Student: The target is a helix-turn-helix transcriptional regulator from Clostridium, with this sequence: VRRGGDYLSSVIKAARNLRGYTQEDLAKCIGISTRTYGRKESNPDSFTVSEIKKIAEILNVEKEIFFKNKLTVKVI

The starting antibody Fv, numbered sequentially along each chain, is: VH: QITLKESGPTLVKPTQTLTLTCTFSGFSLDDSDGTLSWIRQPPGKALEWLASINSDDLKEYNPSLKSRLTVTKDTSKNQVVLTMTNMDPVDTATYYCARRNSRKFGYWGQGTLVTVSS VL: DIQMTQSPSSLSTSVGDRVTITCRASQDIIDFLAWYQQKPGKAPKLLIYDASSRPSGVASRFSGSGSGTDFTFTISSLQPEDVATYFCQQHMYLPPTFGQGTKLEIK

The predicted pose of the binder on its target:
């Protein structure tokens, strides 16, 4: 299992579903198409720094994305 | 037809623990359909979101109150229970349960006023 | 937390008048804003979501507009049954936060 990519994708998907966001909603929040968002959510290395920071803020998972866990999460 | 109803004590003394029950119908938390939330409104003040629980038993709490709140569900009884510890007079409010769909609160109970007073 | 500021705090007007209530978010929430109606002793009722969308069953005299930080709720022709308090709510960030409310009365 890839350390950063698989973890980050799982965190984003879980938080998005918990809070009732669709991929379309988050795509709107960061200014990209829903199709592009779907690809980036599955391969989070492709998010820009600005995009991943915004997602982390919206989903309230900044700690899980930037500062957690014993596995280091990298913004890519 | 979705309905929700809050029940529990209307008077609580400071430091006591408040337990409120939301009984609902017209949907099930066993299905992947929606999220049940607790929201309060102090007299003359804005609504304040407290906690939510979804069909997968995933829970969210208002960070400012997280240490005092617990939300649980009993889907066989169509109930969600909120527990709030160490009540204080500032916690006097009408407490609502509401169903969240796509981050909006489309269905609300009538609310129950809880007064915290010695 | 996102602060939601409504204006005015209360409003008294006549049946048939156009009513406008504003809501300002302390930061950009795009169009993730809802409006609720709450009558005394009753639960809030969702009237508008996503700034301008109206759920099925909500009267067409209720509308919303705006994006970013500044939002407007309008009743095109006030009816007697519209006496209530109206709240905005941002639904972009956790925790969801609400405006203080605007109490609407008929003269």
């Amino acid at each position: 299992v890839r350390r950063g990519g698989d973890y980050l994708s799982s965190v984003i998907k879980a938080a998005r579903n918990l809070r009732g966001y669709t991929q379309e909603d988050l795509a709107k929040c960061i200014g990209i198409s829903t199709r592009t968002y779907g690809r980036k959510e599955s391969n989070p290395d492709s998010f820009t720094v600005s995009e991943i920071k915004k997602i982390a803020e919206i989903l309230n998972v900044e700690k899980e994305i930037f500062f957690k866990n014993k596995l280091t999460v990298k913004v890519i | 037809q979705i309905t929700l109803k809050e029940s529990g004590p209307t008077l609580v003394k400071p430091t006591q623990t408040l337990t409120l029950t939301c009984t609902f119908s017209g949907f099930s938390l066993d299905d992947s359909d929606g999220t049940l939330s607790w929201i309060r409104q102090p007299p003359g003040k804005a609504l304040e979101w407290l906690a939510s629980i979804n069909s997968d038993d995933l829970k969210e709490y208002n960070p400012s109150l997280k240490s005092r709140l617990t939300v649980t569900k009993d889907t066989s009884k169509n109930q969600v229970v909120l527990t709030m510890t160490n009540m204080d007079p500032v916690d006097t409010a009408t407490y609502y349960c509401a169903r969240r769909n796509s981050r909006k609160f489309g269905y609300w109970g009538q609310g129950t006023l809880v007064t915290v007073s010695s | 937390d996102i602060q939601m500021t409504q204006s005015p705090s209360s409003l008294s007007t006549s049946v048939g008048d156009r009513v406008t209530i504003t809501c300002r978010a302390s930061q950009d929430i795009i169009d993730f804003l809802a409006w609720y109606q709450q009558k005394p002793g009753k639960a809030p009722k969702l009237l508008i979501y996503d700034a301008s969308s109206r759920p099925s069953g909500v009267a067409s005299r209720f509308s919303g507009s705006g994006s970013g930080t500044d939002f407007t709720f309008t009743i095109s022709s006030l009816q007697p049954e519209d006496v209530a308090t109206y709240f905005c709510q941002q639904h972009m960030y956790l925790p969801p936060t609400f405006g203080q409310g605007t109490k609407l009365e008929i003269k």

Tutor: All structures and outcomes here are computed predictions, not measurements.

Student: What happens with heavy-chain Arg103→Asn and light-chain Asp31→Asn/Phe32→Ile/Tyr93→Phe?

Tutor: Predicted affinity falls sharply. In the starting design, heavy-chain Arg103 forms a salt bridge with target Asp25, and light-chain Asp31 forms one with target Lys28. Neutral asparagines cannot supply either charge pair, which may matter, but the variant has no reliable pose to show its contacts. The start remains the working design.

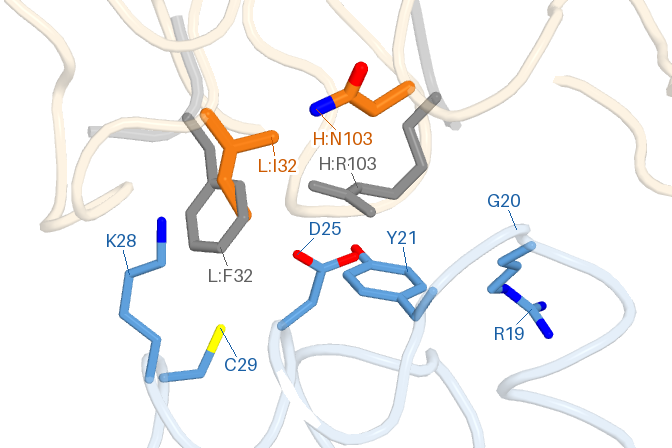
Heavy-chain Arg103→Asn and light-chain Phe32→Ile are overlaid on the earlier pose, with old side chains gray, new ones orange, and target residues including Asp25 and Lys28 blue. In every panel, a dashed line is a polar contact in that particular model; a bond that most other predictions lack is treated as absent in the text.

Student: And heavy-chain Arg103→Ile with light-chain Phe32→Asn/Tyr93→Lys?

Tutor: This is predicted to be very harmful. Light-chain Phe32 normally lies against target Asp25, Lys28 and Cys29, a surface that a small polar asparagine would probably cover poorly. Isoleucine also removes the charge facing Asp25. The new contacts are uncertain.

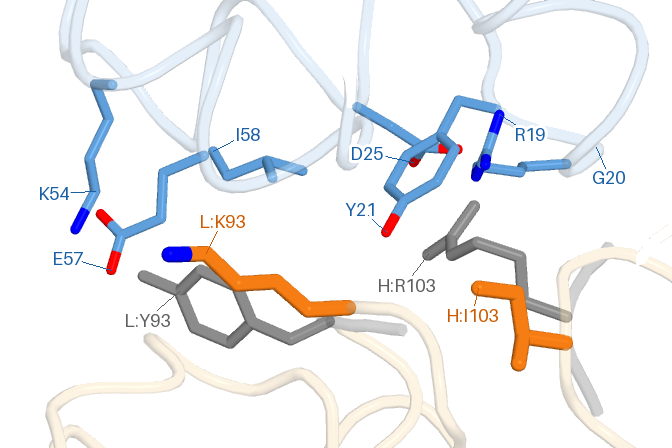
Heavy-chain Arg103→Ile and light-chain Tyr93→Lys are superimposed on the earlier pose near target Asp25 and Lys54.

Student: What about heavy-chain Asn54→Asp/Glu60→Arg with light-chain Ile30→Leu/Tyr93→Lys?

Tutor: The predicted effect is strongly negative. Heavy-chain Glu60 pairs with target Arg19 in the working design, and light-chain Tyr93 hydrogen-bonds to target Lys54. Both positions become positive beside positive partners, so repulsion is plausible, though no dependable structure confirms it.

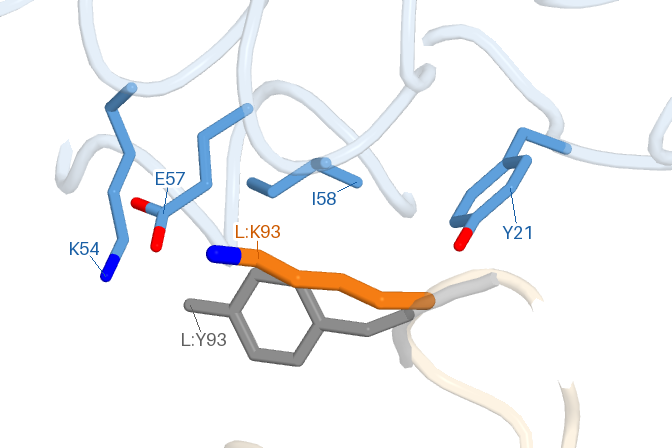
Light-chain Tyr93→Lys is laid onto the earlier pose beside target Lys54, Glu57 and Ile58.

Student: How does light-chain Asp31→Trp/Phe32→Trp/His91→Met/Tyr93→Phe fare?

Tutor: Predicted affinity falls a long way. The acid paired with target Lys28 disappears, and adjacent tryptophans may crowd the helix surface where light-chain Phe32 rests. That is an inference, since the variant cannot be placed confidently.

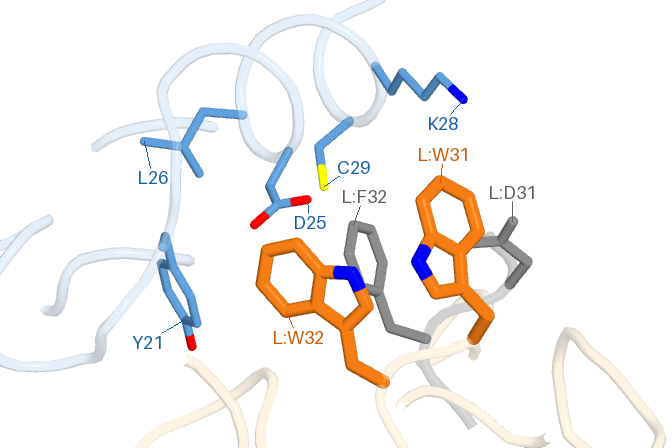
Light-chain Asp31→Trp/Phe32→Trp appears with target Asp25, Lys28 and Cys29.

Student: Next is heavy-chain Glu60→Tyr/Arg103→Val with light-chain Ile30→Trp/Tyr93→Phe.

Tutor: It is predicted to be highly deleterious. Valine has neither the reach nor the charge that heavy-chain Arg103 offers target Asp25. Tryptophan might also be too large where light-chain Ile30 meets target Lys28 and Cys29, but the resulting arrangement is unresolved.

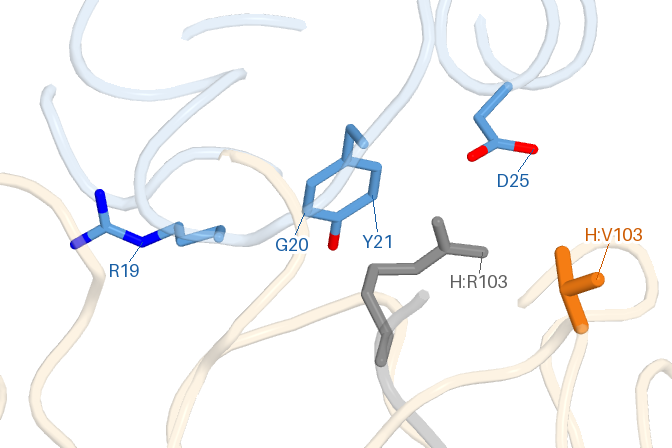
Heavy-chain Arg103→Val is overlaid on the earlier pose near target Gly20, Tyr21 and Asp25.

Student: What does heavy-chain Arg100→Ala/Arg103→His with light-chain Asp31→Thr do?

Tutor: Predicted affinity falls steeply, and no convincing pose emerges. Alanine cannot reproduce the hydrogen bond from heavy-chain Arg100 to the backbone of target Leu18. Histidine is mostly uncharged and threonine is neutral, so the salt bridges to target Asp25 and Lys28 probably go too.

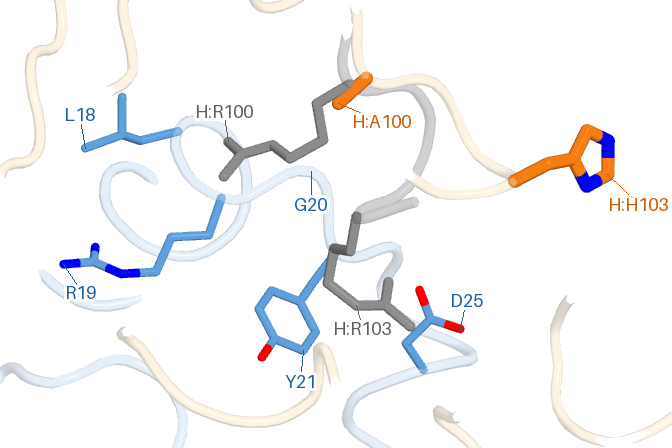
Heavy-chain Arg100→Ala/Arg103→His is set on the earlier pose beside target Leu18, Arg19 and Asp25.

Student: And heavy-chain Leu58→Ile/Glu60→Thr with light-chain Tyr93→Asp/Leu94→Val?

Tutor: The predicted effect is heavily negative. The ring of light-chain Tyr93 rests on target Glu57 and Ile58. Aspartate would give up that packing and bring a negative charge toward Glu57. Heavy-chain Leu58, which contacts target Leu18, changes shape as well. With the pose uncertain, neither explanation is established.

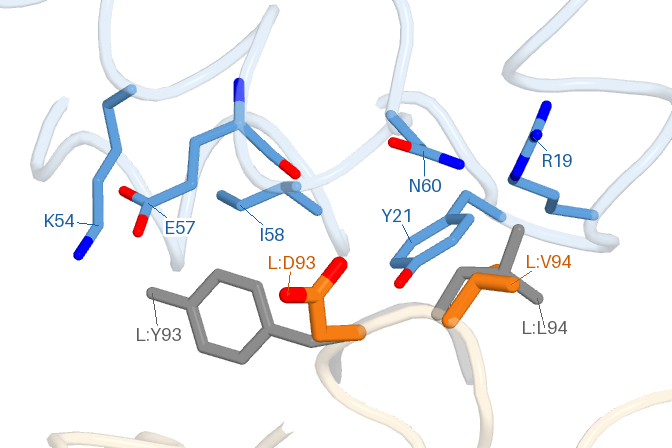
Light-chain Tyr93→Asp/Leu94→Val is superimposed on the earlier pose near target Glu57, Ile58 and Asn60.

Student: What of heavy-chain Arg100→Pro/Arg103→Ser with light-chain Gln27→Ile/Ile30→Asp?

Tutor: That combination is predicted to be severely harmful. The third heavy-chain binding loop loses the arginines that reach target Leu18, Arg19 and Asp25, and proline may distort it. Light-chain position 30 also loses its hydrophobic surface beside target Cys29. Where this variant would sit is unclear.

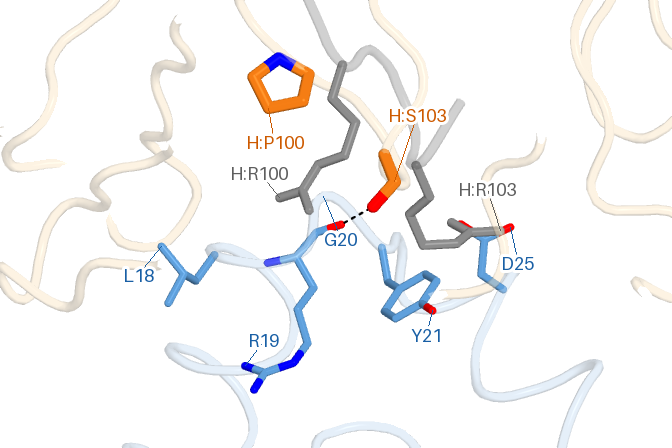
Heavy-chain Arg100→Pro/Arg103→Ser is shown with target Leu18, Arg19 and Asp25.

Student: How about heavy-chain Lys59→Phe with light-chain His91→Ile/Tyr93→Phe?

Tutor: It is predicted to be neutral, so the working design stays. Light-chain Phe93 keeps the packing on target Glu57 and Ile58 but loses the hydrogen bond to Lys54. Light-chain Ile91 gains a backbone hydrogen bond to target Tyr21, and heavy-chain Ser102 bonds to target Asp25, while heavy-chain position 59 stays peripheral. The tyrosine hydroxyl seems dispensable here, although the gains could mask its loss.

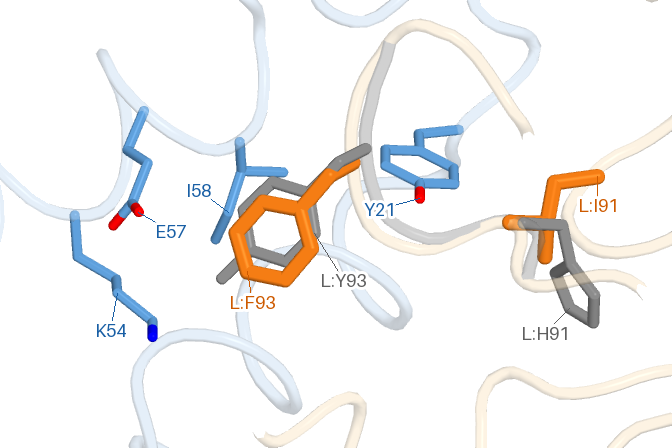
Light-chain His91→Ile/Tyr93→Phe appears beside target Tyr21, Lys54, Glu57 and Ile58.

Student: What follows from light-chain Ile30→Leu/Phe32→Leu/Tyr93→Leu/Leu94→Phe?

Tutor: Predicted affinity falls greatly. Leucines replace the rings lying against target Cys29 and Ile58. All the new side chains are hydrophobic, which suggests that shape matters as well as oiliness, though there is no trustworthy pose to check.

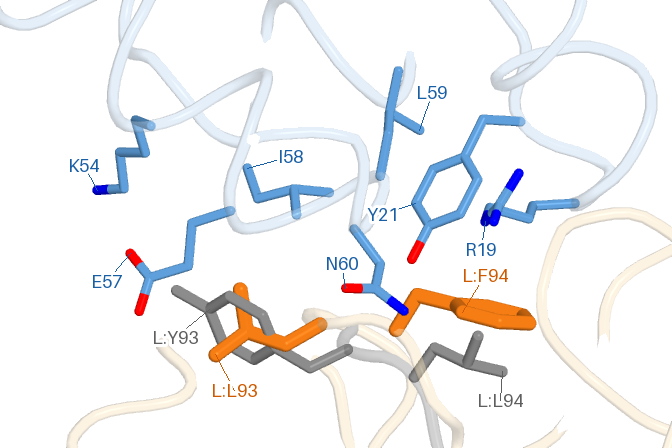
Light-chain Tyr93→Leu/Leu94→Phe is drawn with target Arg19, Glu57, Ile58 and Asn60.

Student: And heavy-chain Glu60→Asp with light-chain Phe32→Arg/Leu94→Arg?

Tutor: This is predicted to be strongly deleterious. Light-chain Phe32 touches target Lys28, and light-chain Leu94 lies near target Arg19, so each new arginine could face a like charge. Repulsion and lost ring packing are reasonable guesses, with the new geometry undetermined.

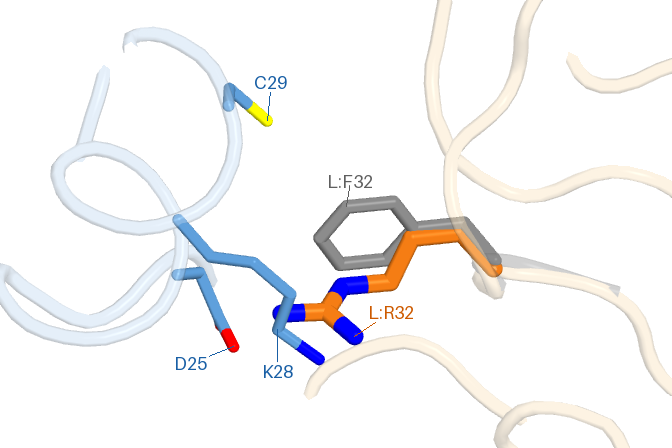
Light-chain Phe32→Arg is laid onto the earlier pose by target Asp25, Lys28 and Cys29.

Student: What happens with heavy-chain Thr35→Ile/Glu60→Ala/Gly106→Ala?

Tutor: Predicted affinity is about level, and the working design is unchanged. Heavy-chain Ala60 still touches target Leu18 but has no salt bridge to Arg19. Heavy-chain Ile35 only brushes target Asn17 through Gly20, and position 106 makes no lasting contact either way. Light-chain His91 gains a backbone hydrogen bond to target Tyr21. The bridge to Arg19 therefore looks optional.

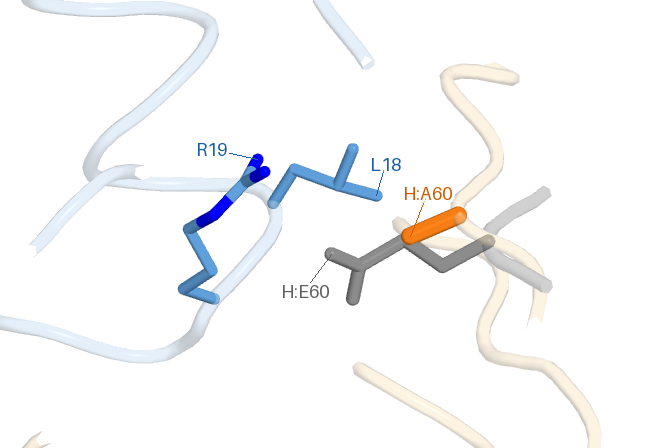
Heavy-chain Glu60→Ala is shown beside target Leu18 and Arg19.

Student: Then heavy-chain Glu60→Tyr/Ser102→Leu with light-chain Ile30→Asn/Leu94→Trp?

Tutor: The set is predicted to be harmless but no better, and is not kept. Light-chain Leu94 hardly reaches the target, whereas Trp94 packs against target Arg19, Leu59 and Asn60 and makes a backbone-to-backbone hydrogen bond with Ile58. Meanwhile, heavy-chain Tyr60 loses the salt bridge, and light-chain Asn30 merely grazes target Lys28. Gains and losses may cancel.

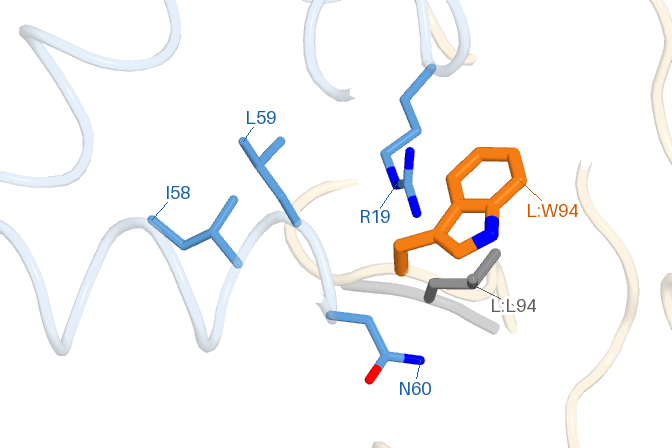
Light-chain Leu94→Trp appears with target Arg19, Ile58, Leu59 and Asn60.

Student: What about heavy-chain Glu60→Tyr with light-chain Asp31→Gln/Met92→Val/Tyr93→His?

Tutor: The predicted effect is very negative, leaving no credible pose. The previous variant tolerates heavy-chain Tyr60, so suspicion falls on the light chain. There, glutamine removes the charge facing target Lys28, and valine may be too short to span target Cys29 and Ile58 as Met92 does.

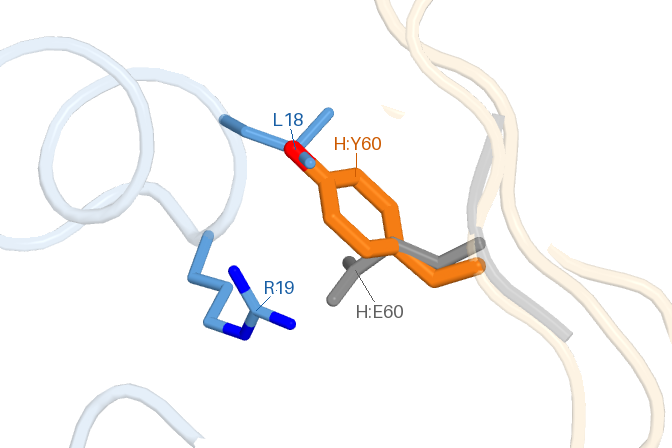
Heavy-chain Glu60→Tyr is overlaid on the earlier pose near target Leu18 and Arg19.

Student: How does heavy-chain Arg100→Gln/Arg103→Lys with light-chain Pro96→Tyr fare?

Tutor: Predicted affinity rises sharply, and this becomes the working design. Light-chain Pro96 has no steady contact, but Tyr96 packs against target Arg19 and hydrogen-bonds to it. Heavy-chain Gln100 bonds to the backbone of Arg19, where the arginine bonds to that of Leu18, and heavy-chain Lys103 preserves the salt bridge to target Asp25.

Nearby, heavy-chain Glu60 trades its bridge with Arg19 for a hydrogen bond to target Asn60. Light-chain Phe32 shifts its packing from target Lys28 to Tyr21, which also gains a bond with the light-chain His91 backbone. Engaging Arg19 more fully while keeping the charge at Asp25 plausibly explains the gain, but no replacement is tested alone.

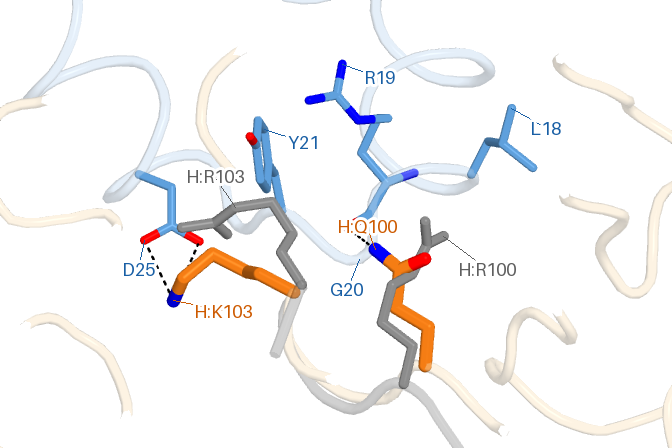
Heavy-chain Arg100→Gln/Arg103→Lys is drawn with target Leu18, Arg19, Tyr21 and Asp25.

Student: From there, what does heavy-chain Thr35→Pro/Glu60→Asp/Ser102→Asp with light-chain Tyr96→Leu do?

Tutor: It is predicted to be very harmful and is dropped. Light-chain Leu96 loses the tyrosine's hold on target Arg19. In the heavy chain, Asp102 puts a negative charge close to target Asp25, Pro35 loses threonine's hydrogen bond to the target Leu18 backbone, and the shorter Asp60 no longer bonds to target Asn60. Any of these could contribute.

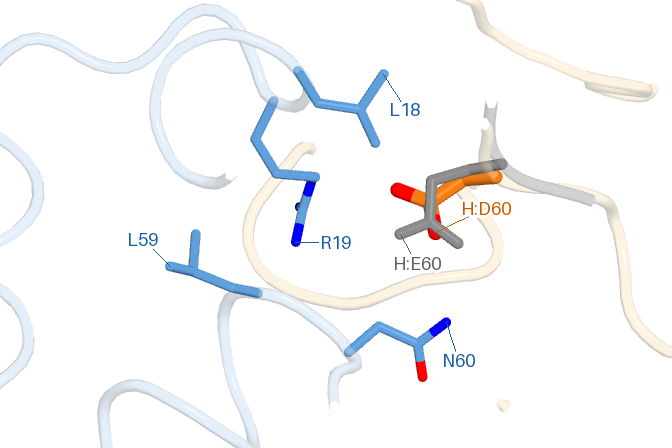
Heavy-chain Glu60→Asp is shown near target Leu18, Arg19 and Asn60.

Student: And heavy-chain Thr35→Val with light-chain Tyr93→Trp/Leu94→Pro?

Tutor: Predicted affinity falls, so the working design stands. Light-chain Trp93 still covers target Glu57 and Ile58 but lacks the bond to Lys54, and Pro94 keeps contact with target Arg19. Heavy-chain Val35 packs against target Asn17 and Leu18 without threonine's hydrogen bond. Contacts appear around target Ala14, while heavy-chain Leu58 leaves Leu18 and light-chain Ile30 leaves target Lys28. The binder may be settling into a poorer fit.

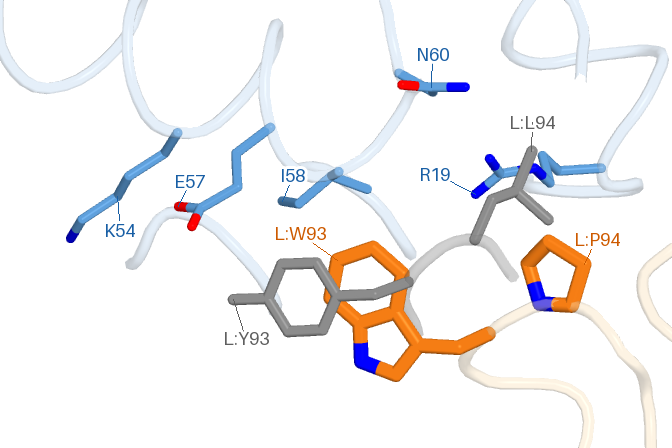
Light-chain Tyr93→Trp/Leu94→Pro appears with target Arg19, Lys54, Glu57 and Ile58.

Student: What about heavy-chain Thr35→Ile/Glu60→Ala/Ser102→Gly/Gly106→Ala?

Tutor: This is predicted to be beneficial and becomes the working design. Heavy-chain Ile35 keeps the packing on target Leu18 without the hydrogen bond, and Ala60 gives up the bond to target Asn60. Gly102 only skims target Arg19 and Gly20, and Ala106 has no stable contact. These contacts do not explain the gain. The same replacements without Ser102→Gly are predicted to be neutral in the starting design, so either that glycine or the changed surroundings may matter.

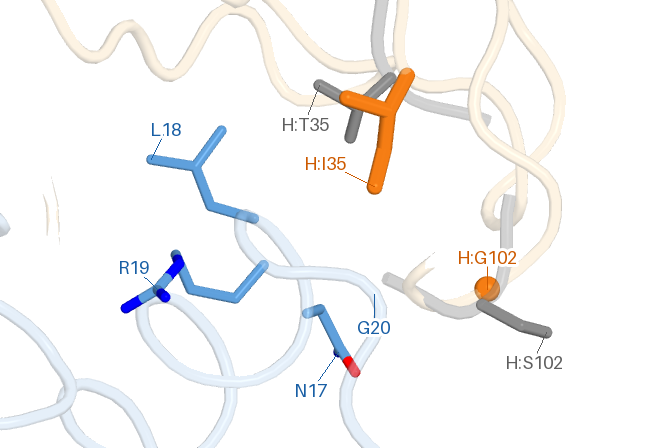
Heavy-chain Thr35→Ile/Ser102→Gly is drawn beside target Asn17, Leu18, Arg19 and Gly20.

Student: Which design is best overall?

Tutor: That last variant, with this sequence: VH: QITLKESGPTLVKPTQTLTLTCTFSGFSLDDSDGILSWIRQPPGKALEWLASINSDDLKAYNPSLKSRLTVTKDTSKNQVVLTMTNMDPVDTATYYCARQNGKKFAYWGQGTLVTVSS VL: DIQMTQSPSSLSTSVGDRVTITCRASQDIIDFLAWYQQKPGKAPKLLIYDASSRPSGVASRFSGSGSGTDFTFTISSLQPEDVATYFCQQHMYLPYTFGQGTKLEIK

It carries heavy-chain Thr35→Ile/Glu60→Ala/Arg100→Gln/Ser102→Gly/Arg103→Lys/Gly106→Ala and light-chain Pro96→Tyr. Its predicted affinity is far above that of the start, and its modelled interface is moderately confident.

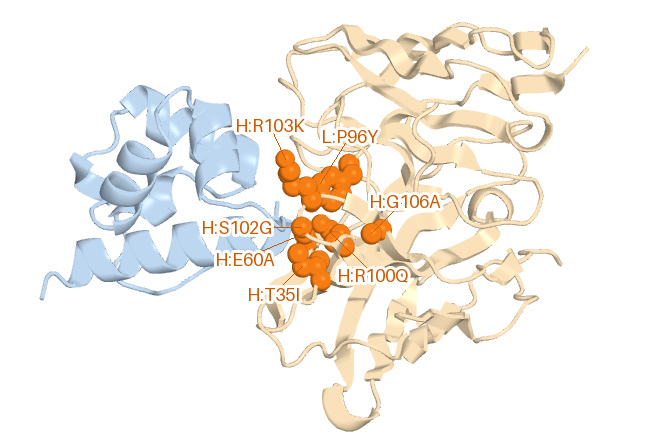
The whole final complex shows the target in pale blue and the binder in pale orange, with side chains that differ from the start as orange spheres.

Student: So what does this target want from a binder?

Tutor: The predictions favor complementary charges along one target helix: lysine or arginine at heavy-chain 103 for Asp25, and aspartate at light-chain 31 for Lys28. They also favor phenylalanine at light-chain 32 against target Tyr21, Asp25, Lys28 and Cys29. Every variant lacking one of these fares much worse, though always with other replacements present.

In the third light-chain loop, they favor Tyr96 to pack and hydrogen-bond with target Arg19, Met92 to span target Cys29 and Ile58, and tyrosine or phenylalanine at 93 over target Glu57 and Ile58. That loop's backbone also bonds to target Tyr21. Around target Leu18, the best design offers hydrophobic heavy-chain Ile35 and Leu58, and needs no acid at heavy-chain 60.

The predictions argue against an acid near target Asp25 or Glu57, added positive charge beside target Arg19, Lys28 or Lys54, and trading the rings at light-chain 32, 93 and 96 for smaller, nonaromatic side chains.